# Side-chain recognition between a nanobody and a Vibrio acylphosphatase

The target is an acylphosphatase from Vibrio: MAFCNRLFIVSGLVQGVGFRYQTAHQGLLMGLTGYAKNLNNGDVEVLACGDENQVAEFATWLKKGPKSAFVERLEEVPTEKQATRDFVIL

The starting binder is a nanobody (VHH) of 125 residues: QVQLVESGGGSVQAGGSLRLSCAASGYTSSNVIYGWFRQAPGKEREGVAALRSTTGTTYYADSVKGRFTVSLDNAKNTVYLQMNSLKPEDTALYYCAAEVFKTDSSGTTTANAYWGQGTQVTVSA

Predicted structure:
Amino acid sequence: MAFCNRLFIVSGLVQGVGFRYQTAHQGLLMGLTGYAKNLNNGDVEVLACGDENQVAEFATWLKKGPKSAFVERLEEVPTEKQATRDFVIL
Amino acid sequence: QVQLVESGGGSVQAGGSLRLSCAASGYTSSNVIYGWFRQAPGKEREGVAALRSTTGTTYYADSVKGRFTVSLDNAKNTVYLQMNSLKPEDTALYYCAAEVFKTDSSGTTTANAYWGQGTQVTVSA
């Protein structure tokens, strides 16, 4: 069981549609910590921290996203960020 | 001031067709993602179809693939949703949305989202 921190950039119709709330909810249901943050360019930055297998499953969920949003692209970027307690909306 | 105005809703029998229109105004950028969303009473709002104006790329919810078509008339700044083979479960309030992207002279891109007031679609068995 390996711990990892992975950072994703989610593009599409993903702001103002409940995406961050649903993403944070999904992260918590999967036992992950992290955040979902609106970026000024319309993207949402998502940090997911926890069990490697759960983070991988969470990334698969992000590619589709909640029904209320249209995810166009999911990009992973290198990160040294971590979160240990919560999955927050920024 | 940005405005999105939906029209074309109404009542139709199952198997019928409707075409929704969304007239967009009040912005100058050509880089826009248009979306159609719907919400039935007591249910969460869901995405139906979307179109990226710069590439023409379209996206559809699985429940509407093959039946609905989203399109854009750039000259009229109007996005359409052609709805064929309508089913009672398509009954909902349909909203148009636009995510408008602007890039400033420094190369920084920002985006804003706008929503229409919605148009009702009712499909009877």
């Amino acid at each position: 069981m390996a711990f990892c921190n992975r950072l994703f950039i989610v593009s599409g119709l993903v702001q103002g549609v409940g995406f961050r709330y649903q993403t944070a909810h999904q992260g918590l249901l999967m036992g992950l910590t992290g955040y979902a943050k609106n970026l000024n360019n319309g993207d949402v930055e998502v940090l997911a921290c926890g069990d490697e297998n759960q983070v991988a499953e969470f990334a698969t969920w992000l590619k589709k996203g909640p029904k209320s949003a249209f995810v166009e692209r999911l990009e992973e970027v290198p990160t040294e960020k971590q979160a240990t307690r919560d999955f927050v909306i920024l | 001031q940005v405005q999105l105005v939906e029209s074309g809703g109404g009542s139709v029998q199952a198997g019928g067709s409707l075409r929704l229109s969304c007239a967009a105004s009040g912005y100058t950028s050509s880089n826009v993602i248009y979306g159609w969303f719907r919400q039935a009473p007591g249910k969460e709002r869901e995405g139906v179809a979307a179109l990226r104006s710069t590439t023409g790329t379209t996206y559809y919810a699985d429940s509407v693939k093959g039946r609905f078509t989203v399109s854009l008339d750039n000259a009229k700044n109007t996005v359409y949703l052609q709805m064929n083979s309508l089913k009672p479960e398509d009954t909902a309030l349909y909203y148009c949305a636009a995510e408008v992207f602007k890039t400033d002279s420094s190369g920084t891109t920002t985006a804003n989202a706008y929503w229409g007031q919605g148009t009702q679609v009712t499909v009877s068995a």

Residues are numbered sequentially along each chain, without an antibody numbering scheme. Every structure and effect described here is computed from a model of the interface, and none is measured.

The site on the target includes strand residues G12, L13, G42, F70, V71 and E72, loop residues Q15, G16, V17, N40, N41, K67 and S68, and helix residues Q22 and K64.

At the start, the binder's I33, in CDR1, lies against target G12 and L13. In CDR2, A50 and Y59 meet target F70, while R52 and Y59 engage target E72. CDR3 residues T109, T110 and A111 run along target N40 and N41. The framework also takes part: F37 covers target L13, V17 and F70, W115 rests on target V17, and G47 makes a main-chain hydrogen bond with target K67.

Each step makes one change to the working design, the best binder so far, and is judged against it.

## 1. A50F

Replacing the binder's A50, in CDR2, with phenylalanine is expected to hurt. The alanine's methyl group sits against target F70, whereas the variant has no reliably predicted binding arrangement. Two aromatic rings can pair well, but only if there is space for both, and the likely difficulty is that this spot has little room beyond a methyl. A50 stays.

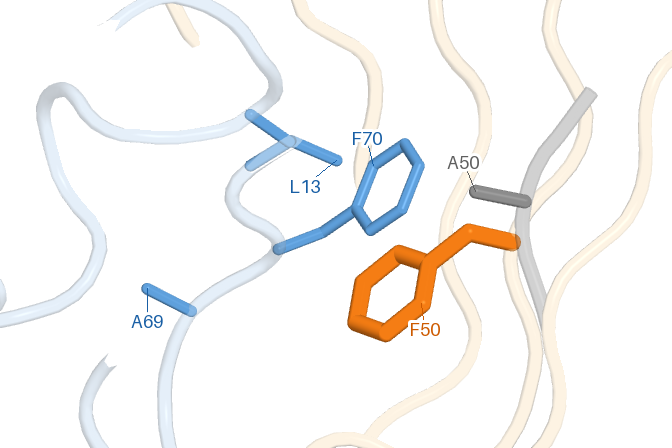
A50F beside target L13, A69 and F70, with the old side chain in gray, the new one in orange and the target's residues in blue. In every panel, a dashed line is a polar contact in that particular model; the text follows the consensus of the predictions, so the two can differ.

## 2. K102Y

With K102Y in CDR3, the binder ranks far higher. Neither the lysine nor the tyrosine keeps a consistent contact with the target, so the interface contacts do not explain the gain. Exchanging a flexible, charged chain for an aromatic ring might favor a useful shape of the loop, though that is conjecture. Y102 enters the working design.

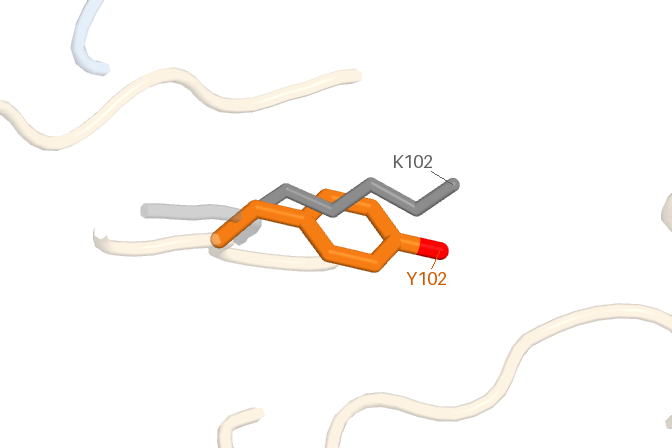
K102Y, with no target residue near enough to be drawn.

## 3. R52Y

The CDR2 change R52Y is expected to hurt badly. The arginine forms a salt bridge with target E72, and with tyrosine in its place the model cannot dock the binder with confidence. Tyrosine can donate a hydrogen bond but has no positive charge to offer a carboxylate, which suggests that the ion pair helps fix the binder's position. R52 is kept.

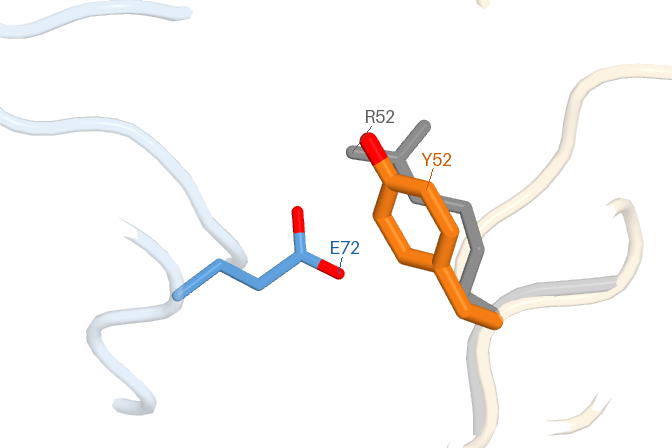
R52Y and target E72, with the variant laid onto the earlier design's pose.

## 4. Y34M

Methionine in place of Y34, in CDR1, ranks far lower. The tyrosine only grazes target L13, and the methionine makes no lasting contact. So faint a touch hardly accounts for so large a loss. The ring may instead support the nanobody's own structure around the binding surface. The working design retains Y34.

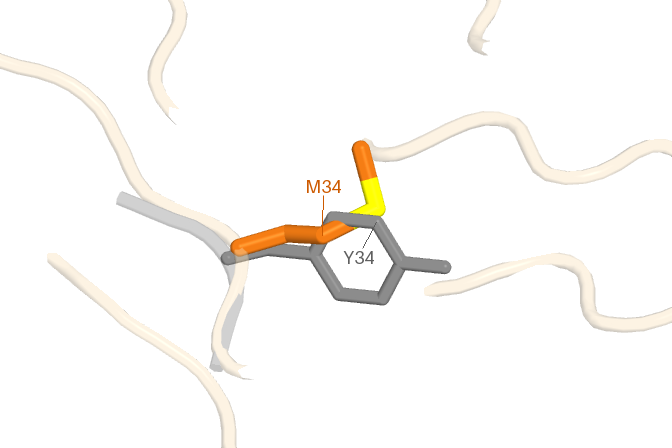
Y34M, with no target residue within drawing range.

## 5. E99M

E99M, near the beginning of CDR3, leaves the ranking about level. The glutamate brushes target G12, L13, V14 and G42, while the methionine settles against target Q15. Elsewhere, the binder's W115 gains a hydrogen bond to the backbone of target G16, and its A111 stops packing against target N41. These gains and losses may simply cancel. The change is not adopted.

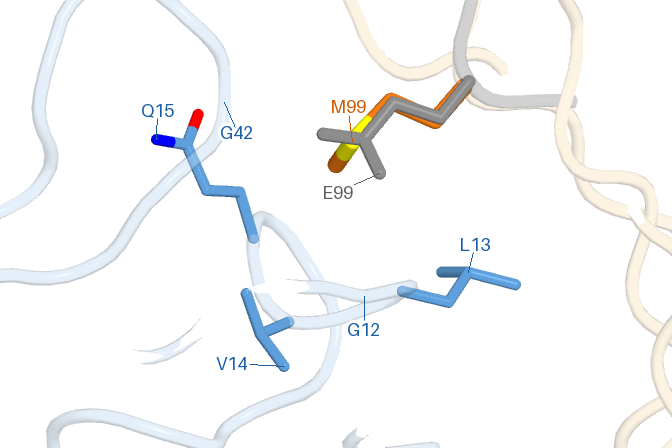
E99M among target G12, L13, V14, Q15 and G42.

## 6. A113L

Lengthening A113 to leucine, toward the end of CDR3, is expected to help. The alanine has no persistent contact with the target, but the leucine reaches G16 in the target's loop. Because glycine has no side chain, it leaves its backbone open to close approach, and the leucine plausibly supplies a nonpolar cover for that surface. L113 joins Y102 in the working design.

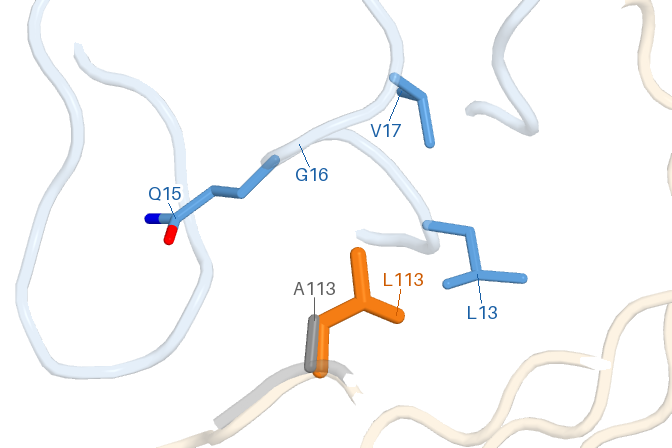
A113L next to target L13, Q15, G16 and V17.

## 7. T57F

The CDR2 change T57F ranks neither higher nor lower to any clear degree. Neither side chain holds a contact with the target, although the binder's L113 picks up contact with target L13 in this variant. A larger hydrophobic group seems to offer little where it has nothing on the target to cover. T57 remains.

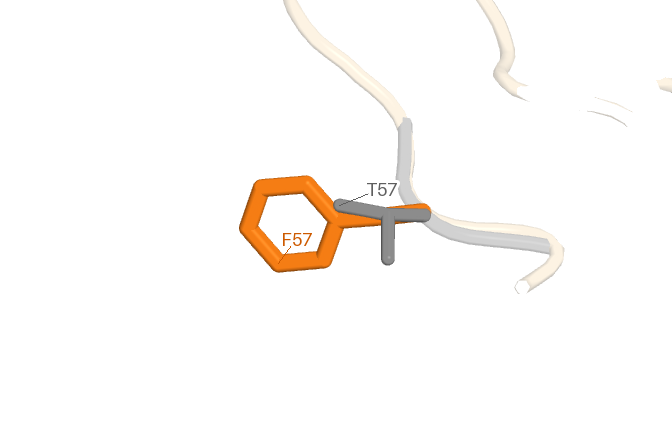
T57F, with no target residue close enough to appear.

## 8. A111Y

Placing tyrosine at A111, in CDR3, is expected to hurt a great deal. The alanine's main chain is hydrogen-bonded to that of target N40. The tyrosine loses this bond, forms one to target Q15, and spreads over target Q15, N40, N41 and G42. Across the interface, the binder's Y59 also loses its hydrogen bond to target E72.

A reasonable reading is that the ring is too bulky and displaces the binder from its fit, so the added contacts come at too high a price. The alanine is retained.

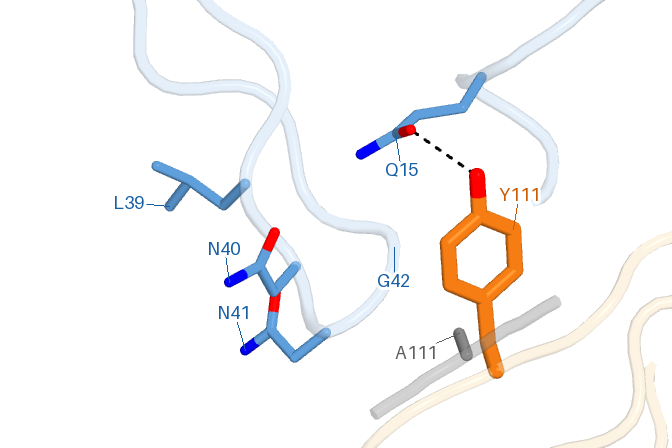
A111Y against target Q15, L39, N40, N41 and G42.

## 9. F101W

When F101 in CDR3 becomes tryptophan, the design ranks far lower. The phenylalanine skims target N41, and the tryptophan skims both N41 and D43. These marginal contacts leave the drop unexplained, though the larger ring may fit poorly within the binder's own loop. F101 stays in place.

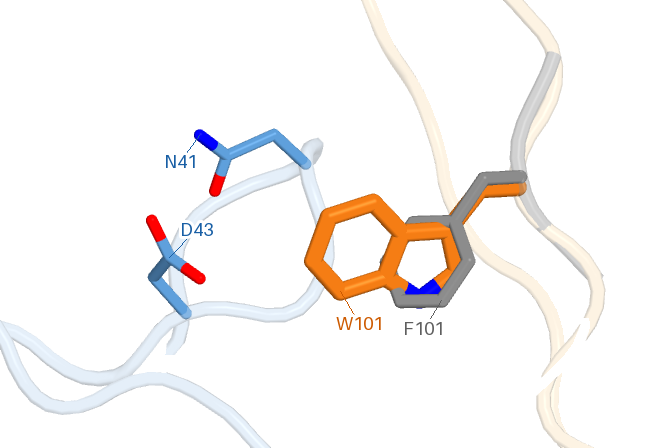
F101W near target N41 and D43.

## 10. A111L

A111L also ranks far below the working design. The leucine rests on target G42, and the main-chain hydrogen bond that alanine makes with target N40 is gone. An aliphatic group thus fares as poorly as the aromatic one did, which points to size as the shared problem: a projecting side chain probably keeps CDR3 from lying close to the target's loop. The change is discarded.

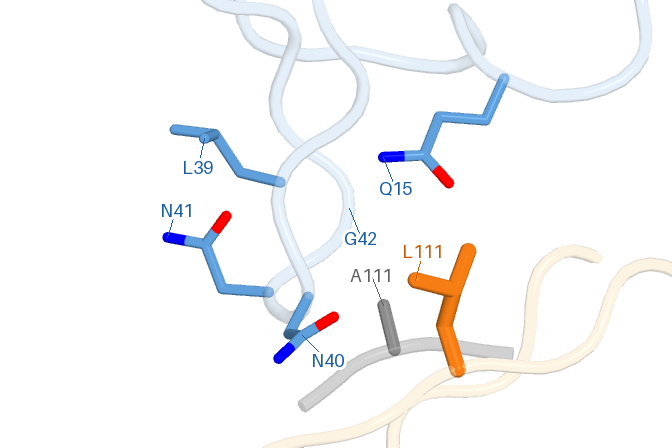
A111L against target Q15, L39, N40, N41 and G42.

## 11. L113P

Proline at the binder's position 113 is expected to hurt severely. The leucine lies on target G16, while the proline has no regular contact with the target. Its ring folds back onto its own backbone, so it probably lacks the necessary reach, and it may also constrain the end of CDR3 unfavorably. L113 is kept.

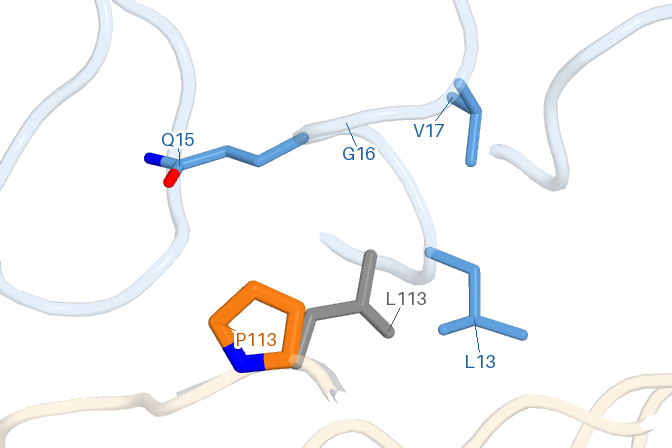
L113P next to target L13, Q15, G16 and V17.

## 12. I33V

Shortening I33 to valine, in CDR1, puts the design far lower in the ranking. The isoleucine touches both G12 and L13 of the target, and the valine keeps only L13. Both side chains are nonpolar and branched at the beta carbon, and they differ by a single methylene group. That extra length appears to be what closes the gap to the glycine. The working design keeps I33.

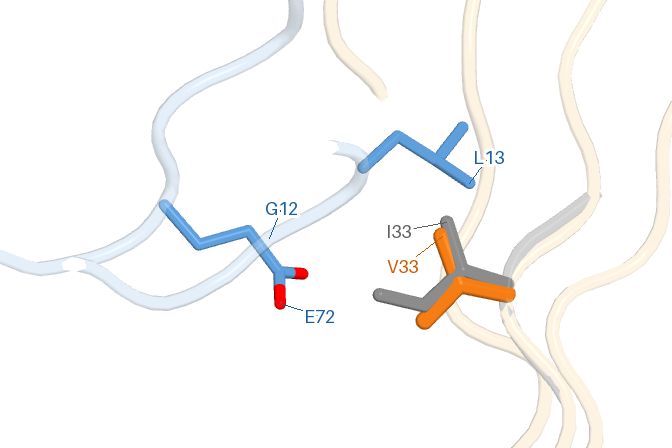
I33V with target G12, L13 and E72.

## 13. L113S

The CDR3 change L113S is expected to hurt greatly. Serine gives up the leucine's contact with target G16 and makes only a glancing approach to target Q15. Alanine, proline and serine all fail to hold G16, and all fare worse than leucine, so the position seems to reward nonpolar reach. The leucine stays.

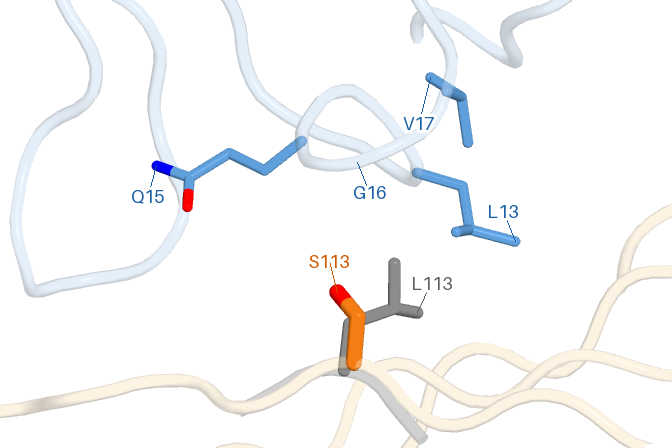
L113S next to target L13, Q15, G16 and V17.

## 14. T109L

With leucine replacing T109 in CDR3, the binder ranks lower. Both residues lie against target N41, so the contact pattern offers no clear cause. A small side chain with a hydroxyl may suit the polar asparagine better than a larger hydrocarbon does, or threonine may better preserve the loop's shape. T109 is retained.

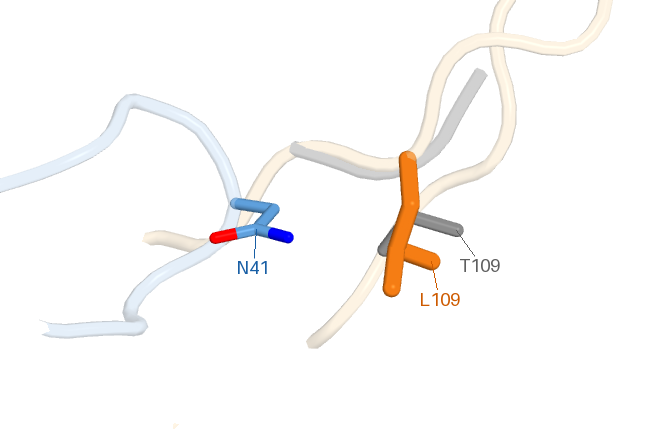
T109L beside target N41.

## 15. E99M

Applied to the present working design, E99M is expected to help. Here the binder's glutamate packs against target L13, and the methionine keeps that contact while extending to target Q15. A flexible, uncharged chain is a plausible improvement over a carboxylate pressed against a leucine.

The same change was neutral in step 5, and the only sequence difference since then is A113L. The binder's L113 meets the same stretch of the target, so the two side chains may pack cooperatively. M99 is carried forward with Y102 and L113.

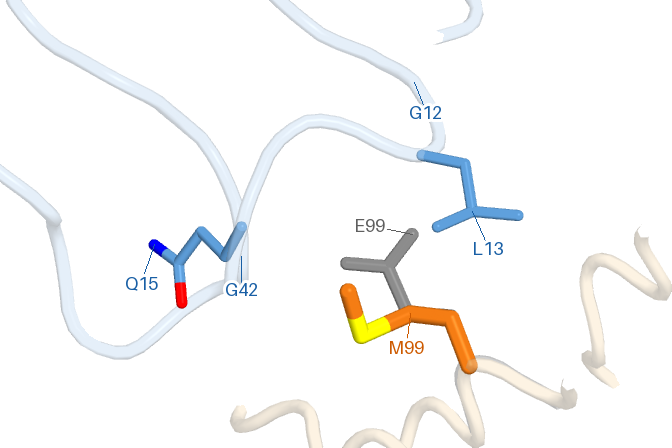
E99M among target G12, L13, Q15 and G42.

## 16. A111P

A111P in CDR3 ranks about even with the working design. The main-chain hydrogen bond to target N40 disappears, and the proline nestles against target N41 and G42. The binder's T109 meanwhile loses its contact with N41.

Tyrosine and leucine also lost that hydrogen bond and fared much worse, although they were tried before M99 was added. The bond therefore seems replaceable, provided the residue remains compact. With no gain from proline, A111 stays.

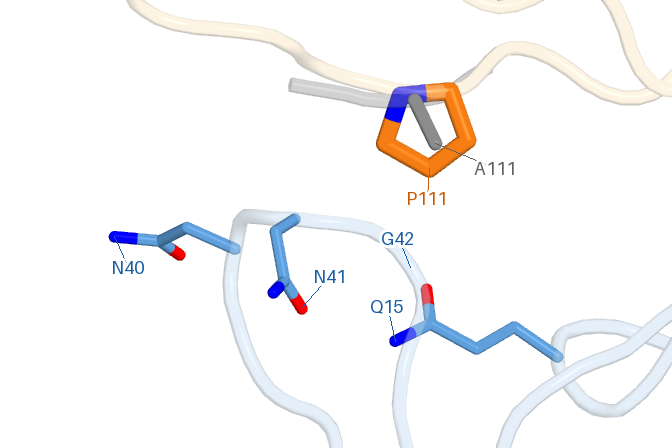
A111P against target Q15, N40, N41 and G42.

## 17. I33T

Threonine at I33, in CDR1, is expected to hurt markedly. The isoleucine covers target G12 and L13, but the threonine variant yields no dependable model of the complex. Threonine is as short as valine and also brings a hydroxyl to a nonpolar patch. Together, the two results suggest that this position needs isoleucine's length, and probably its hydrophobicity too. I33 is preserved.

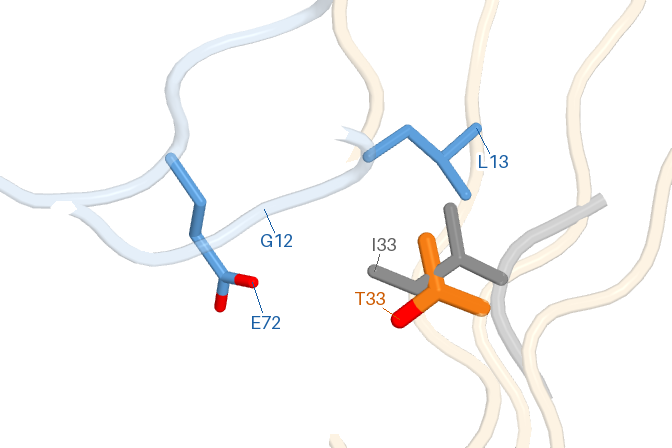
I33T with target G12, L13 and E72.

## 18. R52L

The CDR2 variant R52L ranks far lower. Leucine cannot form the arginine's salt bridge with target E72, and the binder's placement becomes uncertain. It retains some of arginine's aliphatic character, but that apparently cannot substitute for a charged group facing the glutamate. The arginine remains.

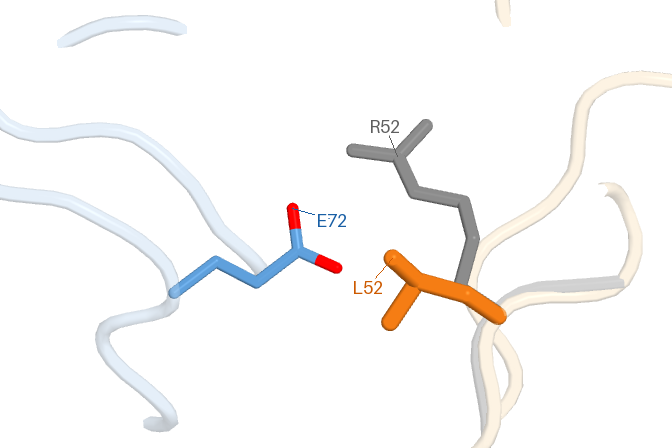
R52L and target E72, with the variant superimposed on the earlier design's pose.

## 19. R52G

Removing the side chain altogether, with R52G, is expected to hurt heavily. The salt bridge to target E72 is again impossible, and no trustworthy docking emerges. Since an aromatic, an aliphatic and a minimal residue all give this result, the missing charge pairing is a likelier common cause than crowding. R52 is kept.

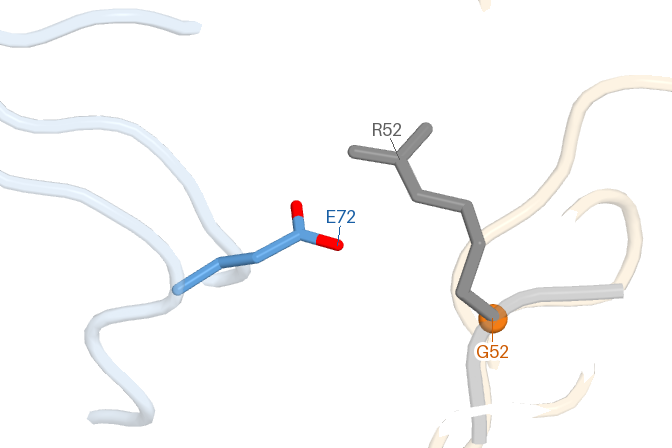
R52G and target E72.

## The resulting design and what the target favors

The best design overall carries E99M, K102Y and A113L, all in CDR3: QVQLVESGGGSVQAGGSLRLSCAASGYTSSNVIYGWFRQAPGKEREGVAALRSTTGTTYYADSVKGRFTVSLDNAKNTVYLQMNSLKPEDTALYYCAAMVFYTDSSGTTTANLYWGQGTQVTVSA

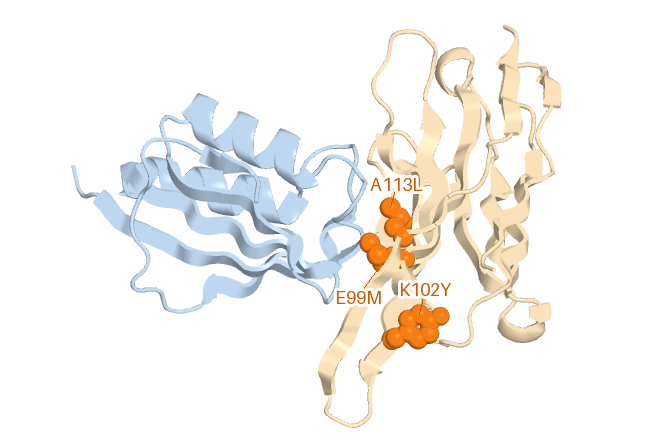
The whole final complex, with the target in pale blue, the binder in pale orange and the side chains that differ from the start as orange spheres.

This design ranks far higher than the starting nanobody, and its interface is predicted with confidence. In that model, the binder's framework D62 forms a salt bridge with target K64, while its K65 places a like charge near the same lysine. Neither position was varied.

The predictions favor well-fitted nonpolar side chains along the target's G12 to V17 stretch: isoleucine at binder position 33 for G12 and L13, leucine at 113 for G16, and, with that leucine present, methionine at 99 for L13 and Q15. Framework F37 and W115 complete this cover, though their importance is untested. Around target F70 and E72, the models favor a small residue at binder position 50 and arginine at 52, with Y59 contacting both target residues. Along target N40 to G42, they prefer a compact alanine or proline at binder position 111, and threonine over leucine at 109. The binder's Y34, F101 and Y102 are also favored, despite having little or no direct contact.

On these predictions, a designer should avoid removing the positive charge opposite target E72, shortening the binder's side chains at 33 or 113, and adding bulk at 50, 101 or 111.